A helical surface that mixes greasy and charged side chains sets a binder a double problem: it must cover the hydrocarbon without stranding the polar groups. The site here, on a DUF2605 domain-containing protein from Cuspidothrix issatschenkoi, is such a surface, with leucines and aromatic rings lying beside carboxylates, a histidine and threonines.

The target sequence, possibly one domain of the protein, is MENSNLSNAQLLKVVLEPLLEDFQYWFDHYEQILENEKIQFMSENEQFDLMQRVKTAKNQLITAKMLFAATNEQAGIDMTTVTSWHQLVTECWSVGMRLGLSKESSSI

The starting binder, a nanobody, is EVQLVESGGGLVQAGGSLRLSCAASGSISGVLAMGWYRQAPGKQRVVVASILSGDGTLYSNSVKGRFTISRDNAKNTVYLQMNSLKPEDTAVYYCWLWKRRKPGYWGQGTQVTVSS

In silico complex, binder last:
Amino acid sequence: MENSNLSNAQLLKVVLEPLLEDFQYWFDHYEQILENEKIQFMSENEQFDLMQRVKTAKNQLITAKMLFAATNEQAGIDMTTVTSWHQLVTECWSVGMRLGLSKESSSI
Amino acid sequence: EVQLVESGGGLVQAGGSLRLSCAASGSISGVLAMGWYRQAPGKQRVVVASILSGDGTLYSNSVKGRFTISRDNAKNTVYLQMNSLKPEDTAVYYCWLWKRRKPGYWGQGTQVTVSS
């Protein structure tokens, strides 16, 4: 589908780059929480599993951002992978809402 | 604050179709994506389909080819066209919205029931 006079690479950059930055923000945030806090409504195994999946996604994201910047935004990001990151961040948000957390710190 | 209003759910026979709508209002600047989750009884909410601010679309494997997400930017509304419905699609469908630096916003949900 042609959305404008912009190239596919330009459209991908405008749309995807802010989303990747927000993924990075949230994965960094939840990695810290999952490493440093005991989440009372999760078993130890559930918390460890979520933390490992966040670490994996964060590493994938870092690599994708580096490739995206290095290849003038033409390649390297699989939409199946983006879908999996989306599901993961949604899990994290669900945990955060149960903890009473927002995008700001819980120290308020 | 963001308000999301879903509509279009209901009871339908297997093989049938439904179209869900979700209208967004309020502080909607900075929207990165909108989409649909579903929650079957006793299960966690899972992603069904998403549409990014640049009209890119994402689908779960279980609905790919049967469901189509679309958006009317003038109305700040997303649609989910659900074709070839199966009993396994029975769930509460929630609209959601991802705004930059905010946890996702949720609608109240609309029940979809697919009978055999």
């Amino acid at each position: 589908m042609e959305n404008s006079n912009l190239s596919n690479a330009q459209l991908l950059k405008v749309v995807l780059e802010p989303l990747l930055e927000d993924f990075q923000y949230w994965f960094d945030h939840y990695e810290q929480i999952l490493e440093n806090e005991k989440i009372q409504f999760m078993s130890e195994n559930e918390q460890f599993d979520l933390m490992q999946r966040v670490k994996t996604a964060k590493n994938q994201l870092i690599t994708a951002k580096m490739l995206f910047a290095a290849t003038n935004e033409q390649a390297g990001i699989d939409m199946t992978t983006v879908t999996s990151w989306h599901q993961l961040v949604t899990e994290c948000w669900s945990v955060g809402m149960r903890l009473g957390l927002s995008k700001e710190s819980s120290s308020i | 604050e963001v308000q999301l209003v879903e509509s279009g759910g209901g009871l339908v026979q297997a093989g049938g179709s439904l179209r869900l709508s979700c209208a967004a209002s309020g502080s909607i600047s900075g929207v990165l994506a909108m989409g649909w989750y579903r929650q079957a009884p006793g299960k966690q909410r899972v992603v069904v389909a998403s549409i990014l601010s640049g009209d890119g679309t994402l689908y779960s494997n279980s609905v790919k080819g049967r469901f189509t997400i679309s958006r009317d930017n003038a109305k700040n509304t997303v649609y989910l066209q659900m074709n070839s419905l199966k009993p396994e699609d029975t769930a509460v469908y929630y609209c959601w919205l991802w705004k930059r630096r905010k946890p996702g916003y949720w609608g109240q949900g609309t029940q979809v029931t697919v009978s055999s």

Residues are numbered sequentially along each chain, not by an antibody scheme. All structures and outcomes are computed predictions about the interface, not measurements. Each variant is built on and compared with the template, the best design so far, and mutations always refer to the binder.

S53P+W98Y gives a large predicted loss. In the template, S53 in CDR2 only grazes target V15, whereas W98 in CDR3 lies against target L19, D22, F23, W26, H86, V89 and W93 and hydrogen bonds to D22. The variant cannot be placed reliably, so the effects of a stiffer loop and a smaller ring cannot be separated. Both mutations are dropped.

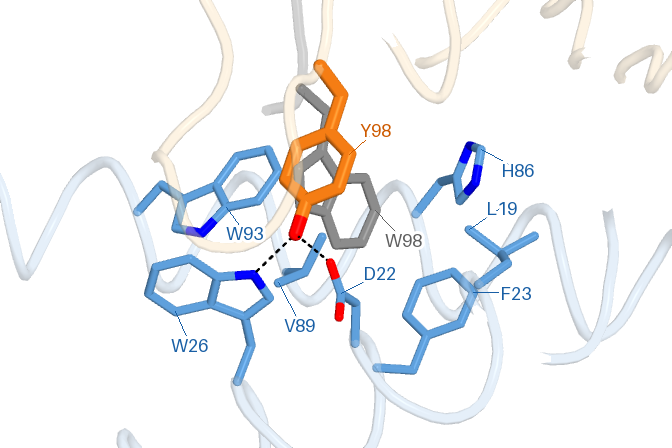
W98Y is shown with target L19, D22, F23, W26, H86, V89 and W93, the old side chain in gray, the new in orange and target residues in blue. These views use one predicted model apiece and draw its polar contacts as dashes; the text counts only contacts that most of the models share.

L58P+R100N is predicted to bind far more weakly, with no dependable binding position. L58 in CDR2 normally rests on target M79, and R100 in CDR3 skims target P18 and D22. Proline may both remove a hydrophobic contact and distort the backbone. The template stands.

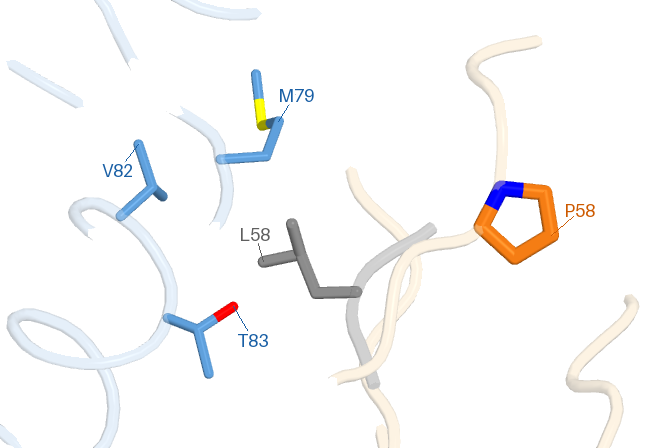
L58P is shown with target M79, V82 and T83, the variant laid onto the earlier design's pose.

G54P+R100P leaves predicted binding essentially unchanged. P54 in CDR2 settles against target V15, which glycine only brushed, while P100 keeps a faint touch on target D22 but none on P18. Arginine 100 therefore seems dispensable, but the pair is not adopted.

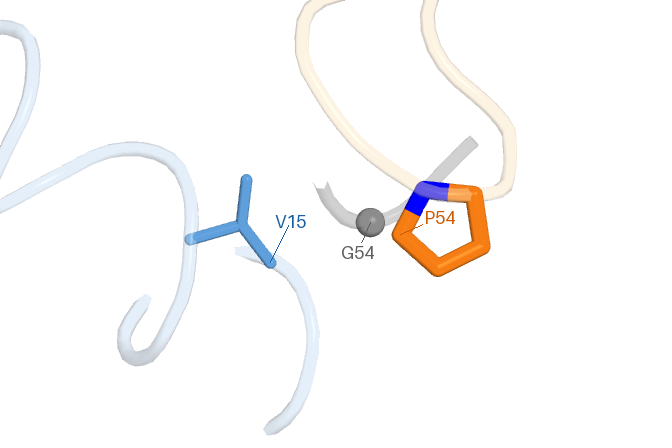
G54P is shown with target V15.

With L52P+R101Q, the predicted loss is large and the binding position uncertain. The template's L52 in CDR2 covers target V15 and L19. R101 in CDR3 lies on target Y25 and holds D22 through a salt bridge and a backbone hydrogen bond. Glutamine cannot supply the charge, and proline may bend CDR2; either could be responsible. Neither is kept.

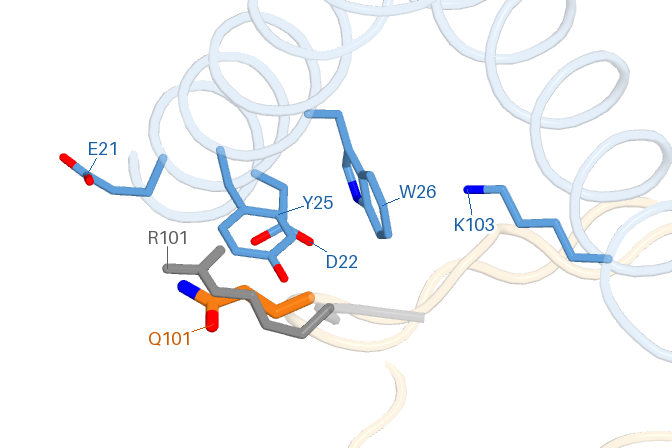
R101Q is shown with target E21, D22, Y25, W26 and K103.

D55G+K102G is predicted to bind more weakly and is set aside. Position 55 in CDR2 has no lasting contact either way, and position 102 in CDR3 only grazes target W26 and W93 before and after. The neighboring binder P103, however, loses its packing on both tryptophans, perhaps because glycine loosens the loop.

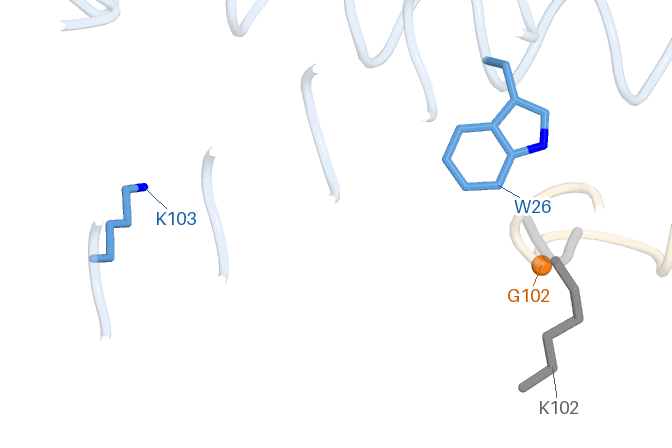
K102G is shown with target W26 and K103.

A large predicted loss follows S50F+W98Y, which is also discarded. S50 in CDR2 hydrogen bonds to target H86, something phenylalanine's bulky ring cannot do, and the broad contact made by W98 is altered at the same time. Without a trustworthy model of the complex, the blame cannot be assigned.

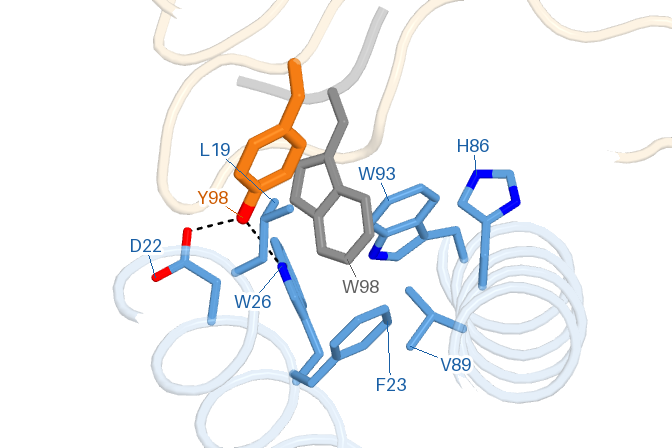
W98Y is shown with target L19, D22, F23, W26, H86, V89 and W93.

L32S+L52T is predicted to bind far more weakly and finds no convincing position. L32 in CDR1 sits on target L19 and D22, and L52 on target V15 and L19. Two small hydroxyl side chains would probably leave this greasy patch poorly covered. The leucines stay.

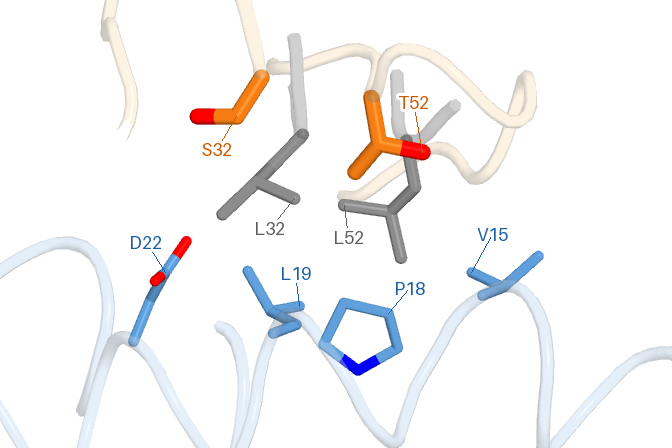
L52T and L32S are shown with target V15, P18, L19 and D22.

D55K+R101A brings a large predicted loss, with no reliable pose, and is rejected. D55 has no stable contact to lose, although reversing its charge could matter. The likelier cause is alanine's inability to pair with target D22 or cover Y25 as R101 does.

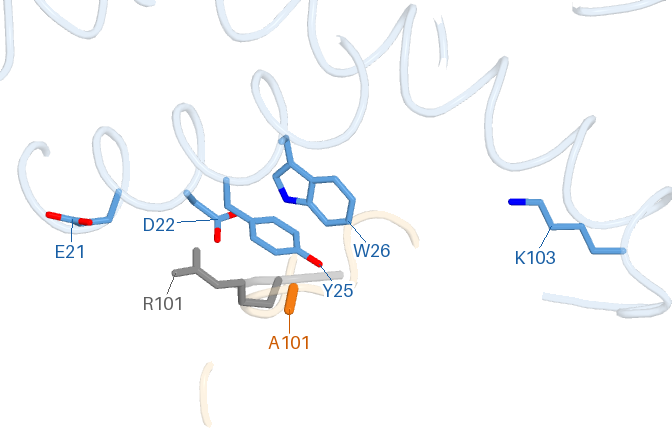
R101A is shown with target E21, D22, Y25, W26 and K103.

For S53P+R101G, predicted binding is far weaker and the pose again unresolved. S53 offers only a glancing contact with target V15, while glycine removes the whole side chain that reaches target D22 and Y25. Suspicion falls on the missing arginine, and the template is unchanged.

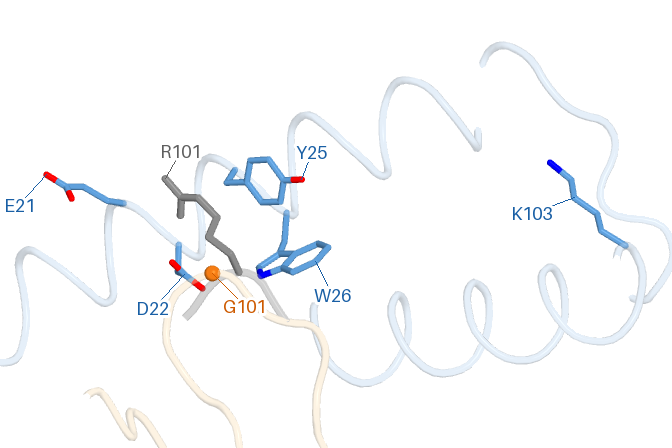
R101G is shown with target E21, D22, Y25, W26 and K103.

S50N+G104L yields a predicted loss. L104 in CDR3 packs against target W93, which glycine hardly reached, but N50 merely brushes target H86 where serine made a hydrogen bond. Binder W98 also slips off target V89. The new packing apparently does not repay these losses, and neither mutation is retained.

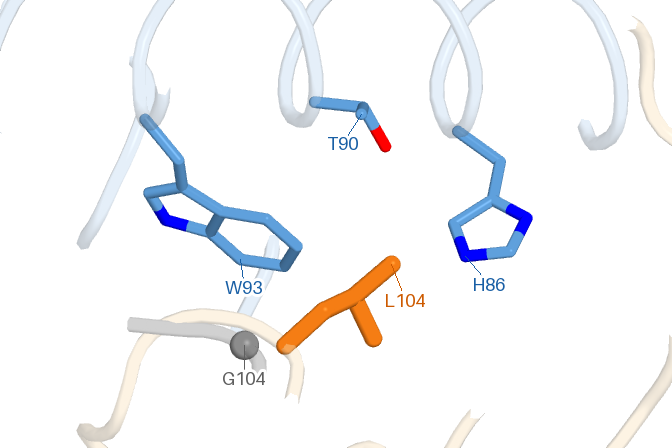
G104L is shown with target H86, T90 and W93.

S53P+G56V is predicted to bind more tightly and becomes the template. P53 presses on target V15, which serine only grazed, a natural match of two nonpolar side chains. Position 56 in CDR2 shows no consistent contact as glycine or valine. Both mutations may stiffen the loop, so the credit is shared. The earlier losses involving S53P evidently depended on its partners.

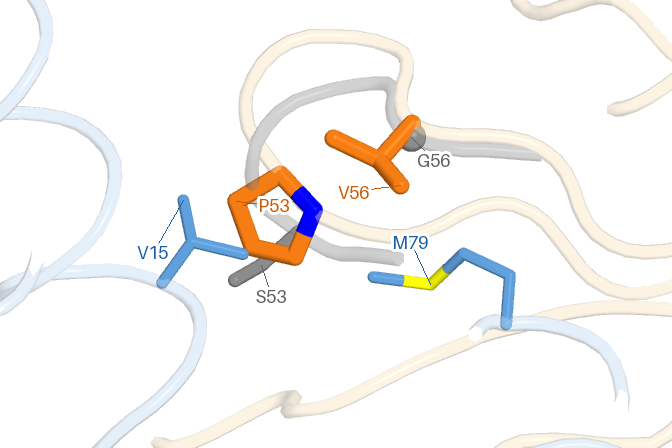
G56V and S53P are shown with target V15 and M79.

L32M+G104K suffers a large predicted loss and cannot be confidently placed. L32 now covers target P18, L19 and D22, while G104 lies just within reach of target W93. Methionine may fit less snugly than leucine, or lysine may bring charge where it is hard to accommodate. The template is retained.

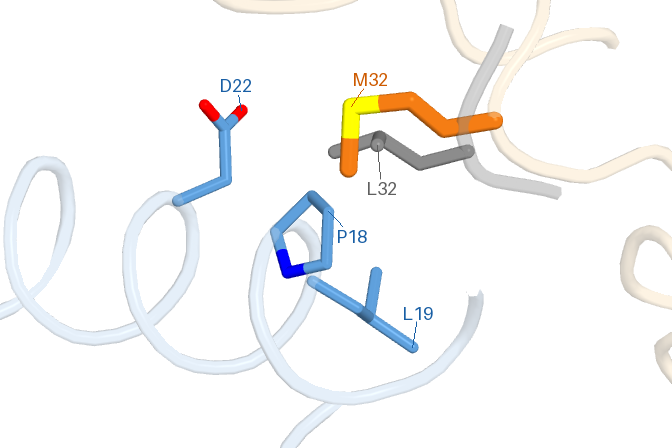
L32M is shown with target P18, L19 and D22.

W98Y+K99Q produces a predicted gain and is carried forward. Y98 keeps the hydrogen bond to target D22 and the packing on L19, D22, F23, H86 and W93, but gives up W26 and V89. Q99 in CDR3, like the lysine, only skims target D22. In the framework, binder R45 gains a hydrogen bond to target S94 and binder V47 meets target T83, suggesting a slight reseating. Since W98Y also appears in two large losses, its value seems to depend on context.

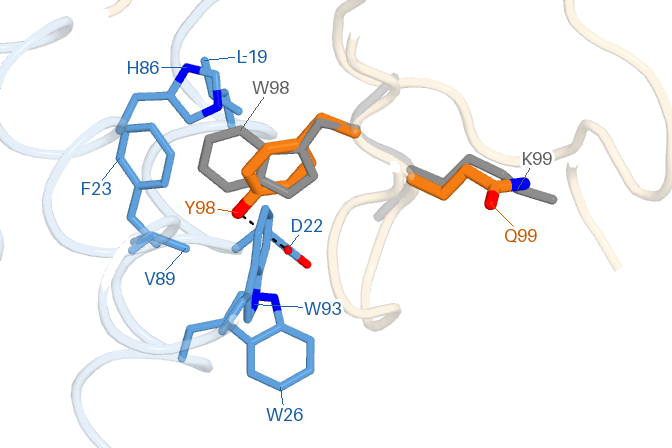
W98Y and K99Q are shown with target L19, D22, F23, W26, H86, V89 and W93.

G30N+G104N is predicted to bind more tightly and becomes the template. Position 30 in CDR1 makes no lasting contact before or after. N104, unlike glycine, packs on target W93 and hydrogen bonds to target H86, a polar interaction that a leucine side chain cannot offer. Binder R101 also adds a salt bridge to target E21. The contacts point to N104, although it is not tested alone.

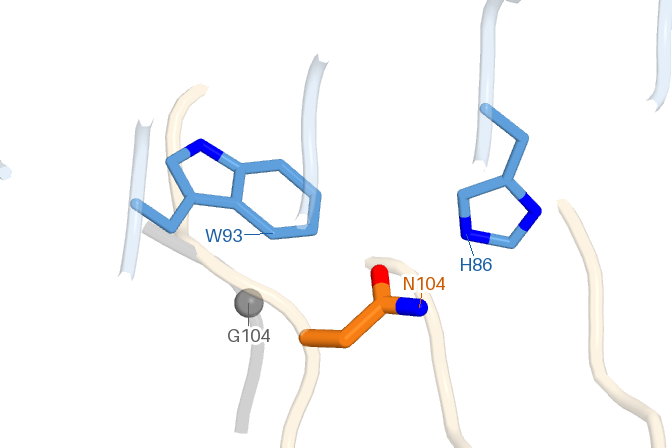
G104N is shown with target H86 and W93.

P53K+N104G results in a predicted loss and is not kept. K53 only grazes target V15, and G104 surrenders the bond to target H86, just skimming W93 and M97. Binder L32, V47 and L52 lose packing on target D22, T83 and L16, respectively. Binder Y98 gains a hydrogen bond to target W26, and binder R100 packs on target P18 and pairs with D22, but these apparently do not compensate.

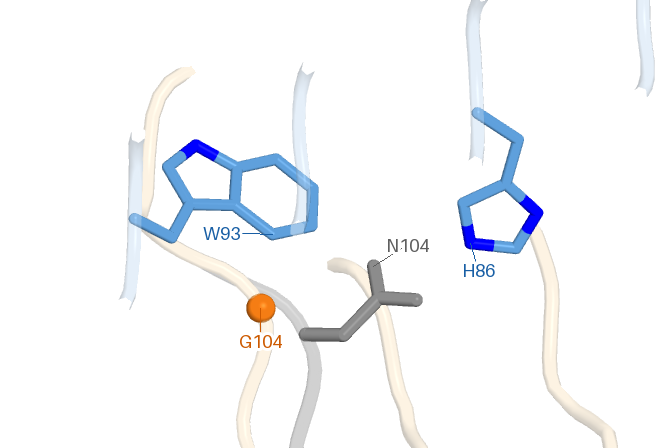
N104G is shown with target H86 and W93.

Y59S+R101N is predicted to bind far more weakly, with no credible pose, so the template stands. Y59 in CDR2 has no persistent target contact, whereas R101 pairs with target E21 and D22 and lies on Y25. Short, neutral asparagine probably cannot replace it.

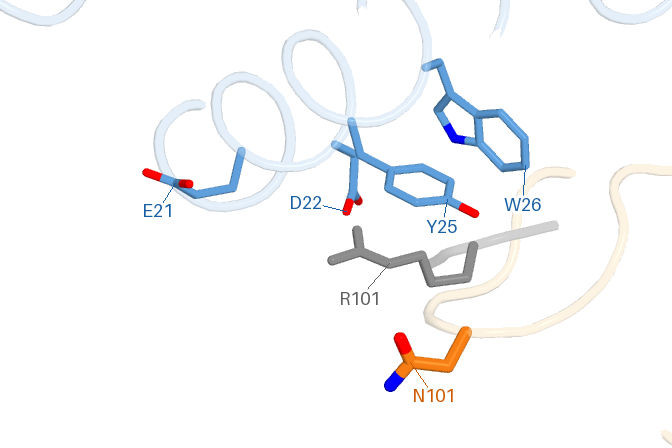
R101N is shown with target E21, D22, Y25 and W26.

The best design is G30N+S53P+G56V+W98Y+K99Q+G104N, a large predicted gain over the start, with a confidently modelled interface. Its sequence is EVQLVESGGGLVQAGGSLRLSCAASGSISNVLAMGWYRQAPGKQRVVVASILPGDVTLYSNSVKGRFTISRDNAKNTVYLQMNSLKPEDTAVYYCWLYQRRKPNYWGQGTQVTVSS

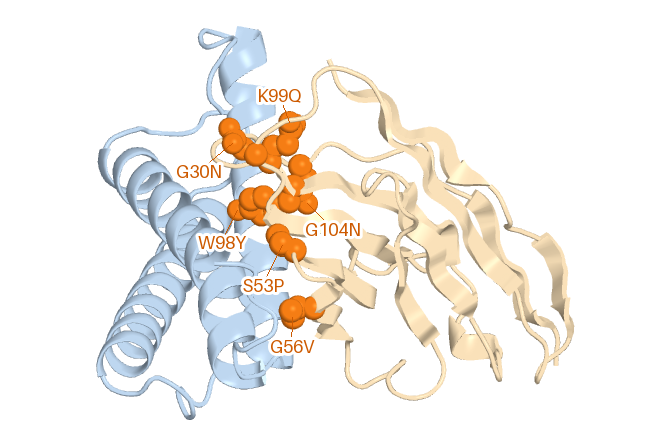
The whole final complex is shown with the target in pale blue, the binder in pale orange and side chains that differ from the start as orange spheres.

For this target, the predictions favor nonpolar cover over the stretch from L11 to L19, supplied by binder L32, L52, P53 and V56, the last of which reaches target L11 and V15 in the final model. Binder L58 covers target M79 and V82. At the center, they favor an aromatic ring at binder position 98 that can also hydrogen bond to target D22, and a long, positive R101 facing target E21, D22 and Y25. Binder P103 packs on target W26 and W93, while a small amide at 104 serves both target H86 and W93. Binder W96 adds packing on target H86, and framework Y37, V46 and V47 line the helix from target T83 to T90.

The predictions disfavor replacing R101 above all, since every variant lacking it shows a large loss. They also argue against trading leucines 32, 52 and 58 for proline or small polar residues, enlarging S50, or placing glycine at 102. Because every mutation is tested with a partner, each of these preferences remains an inference.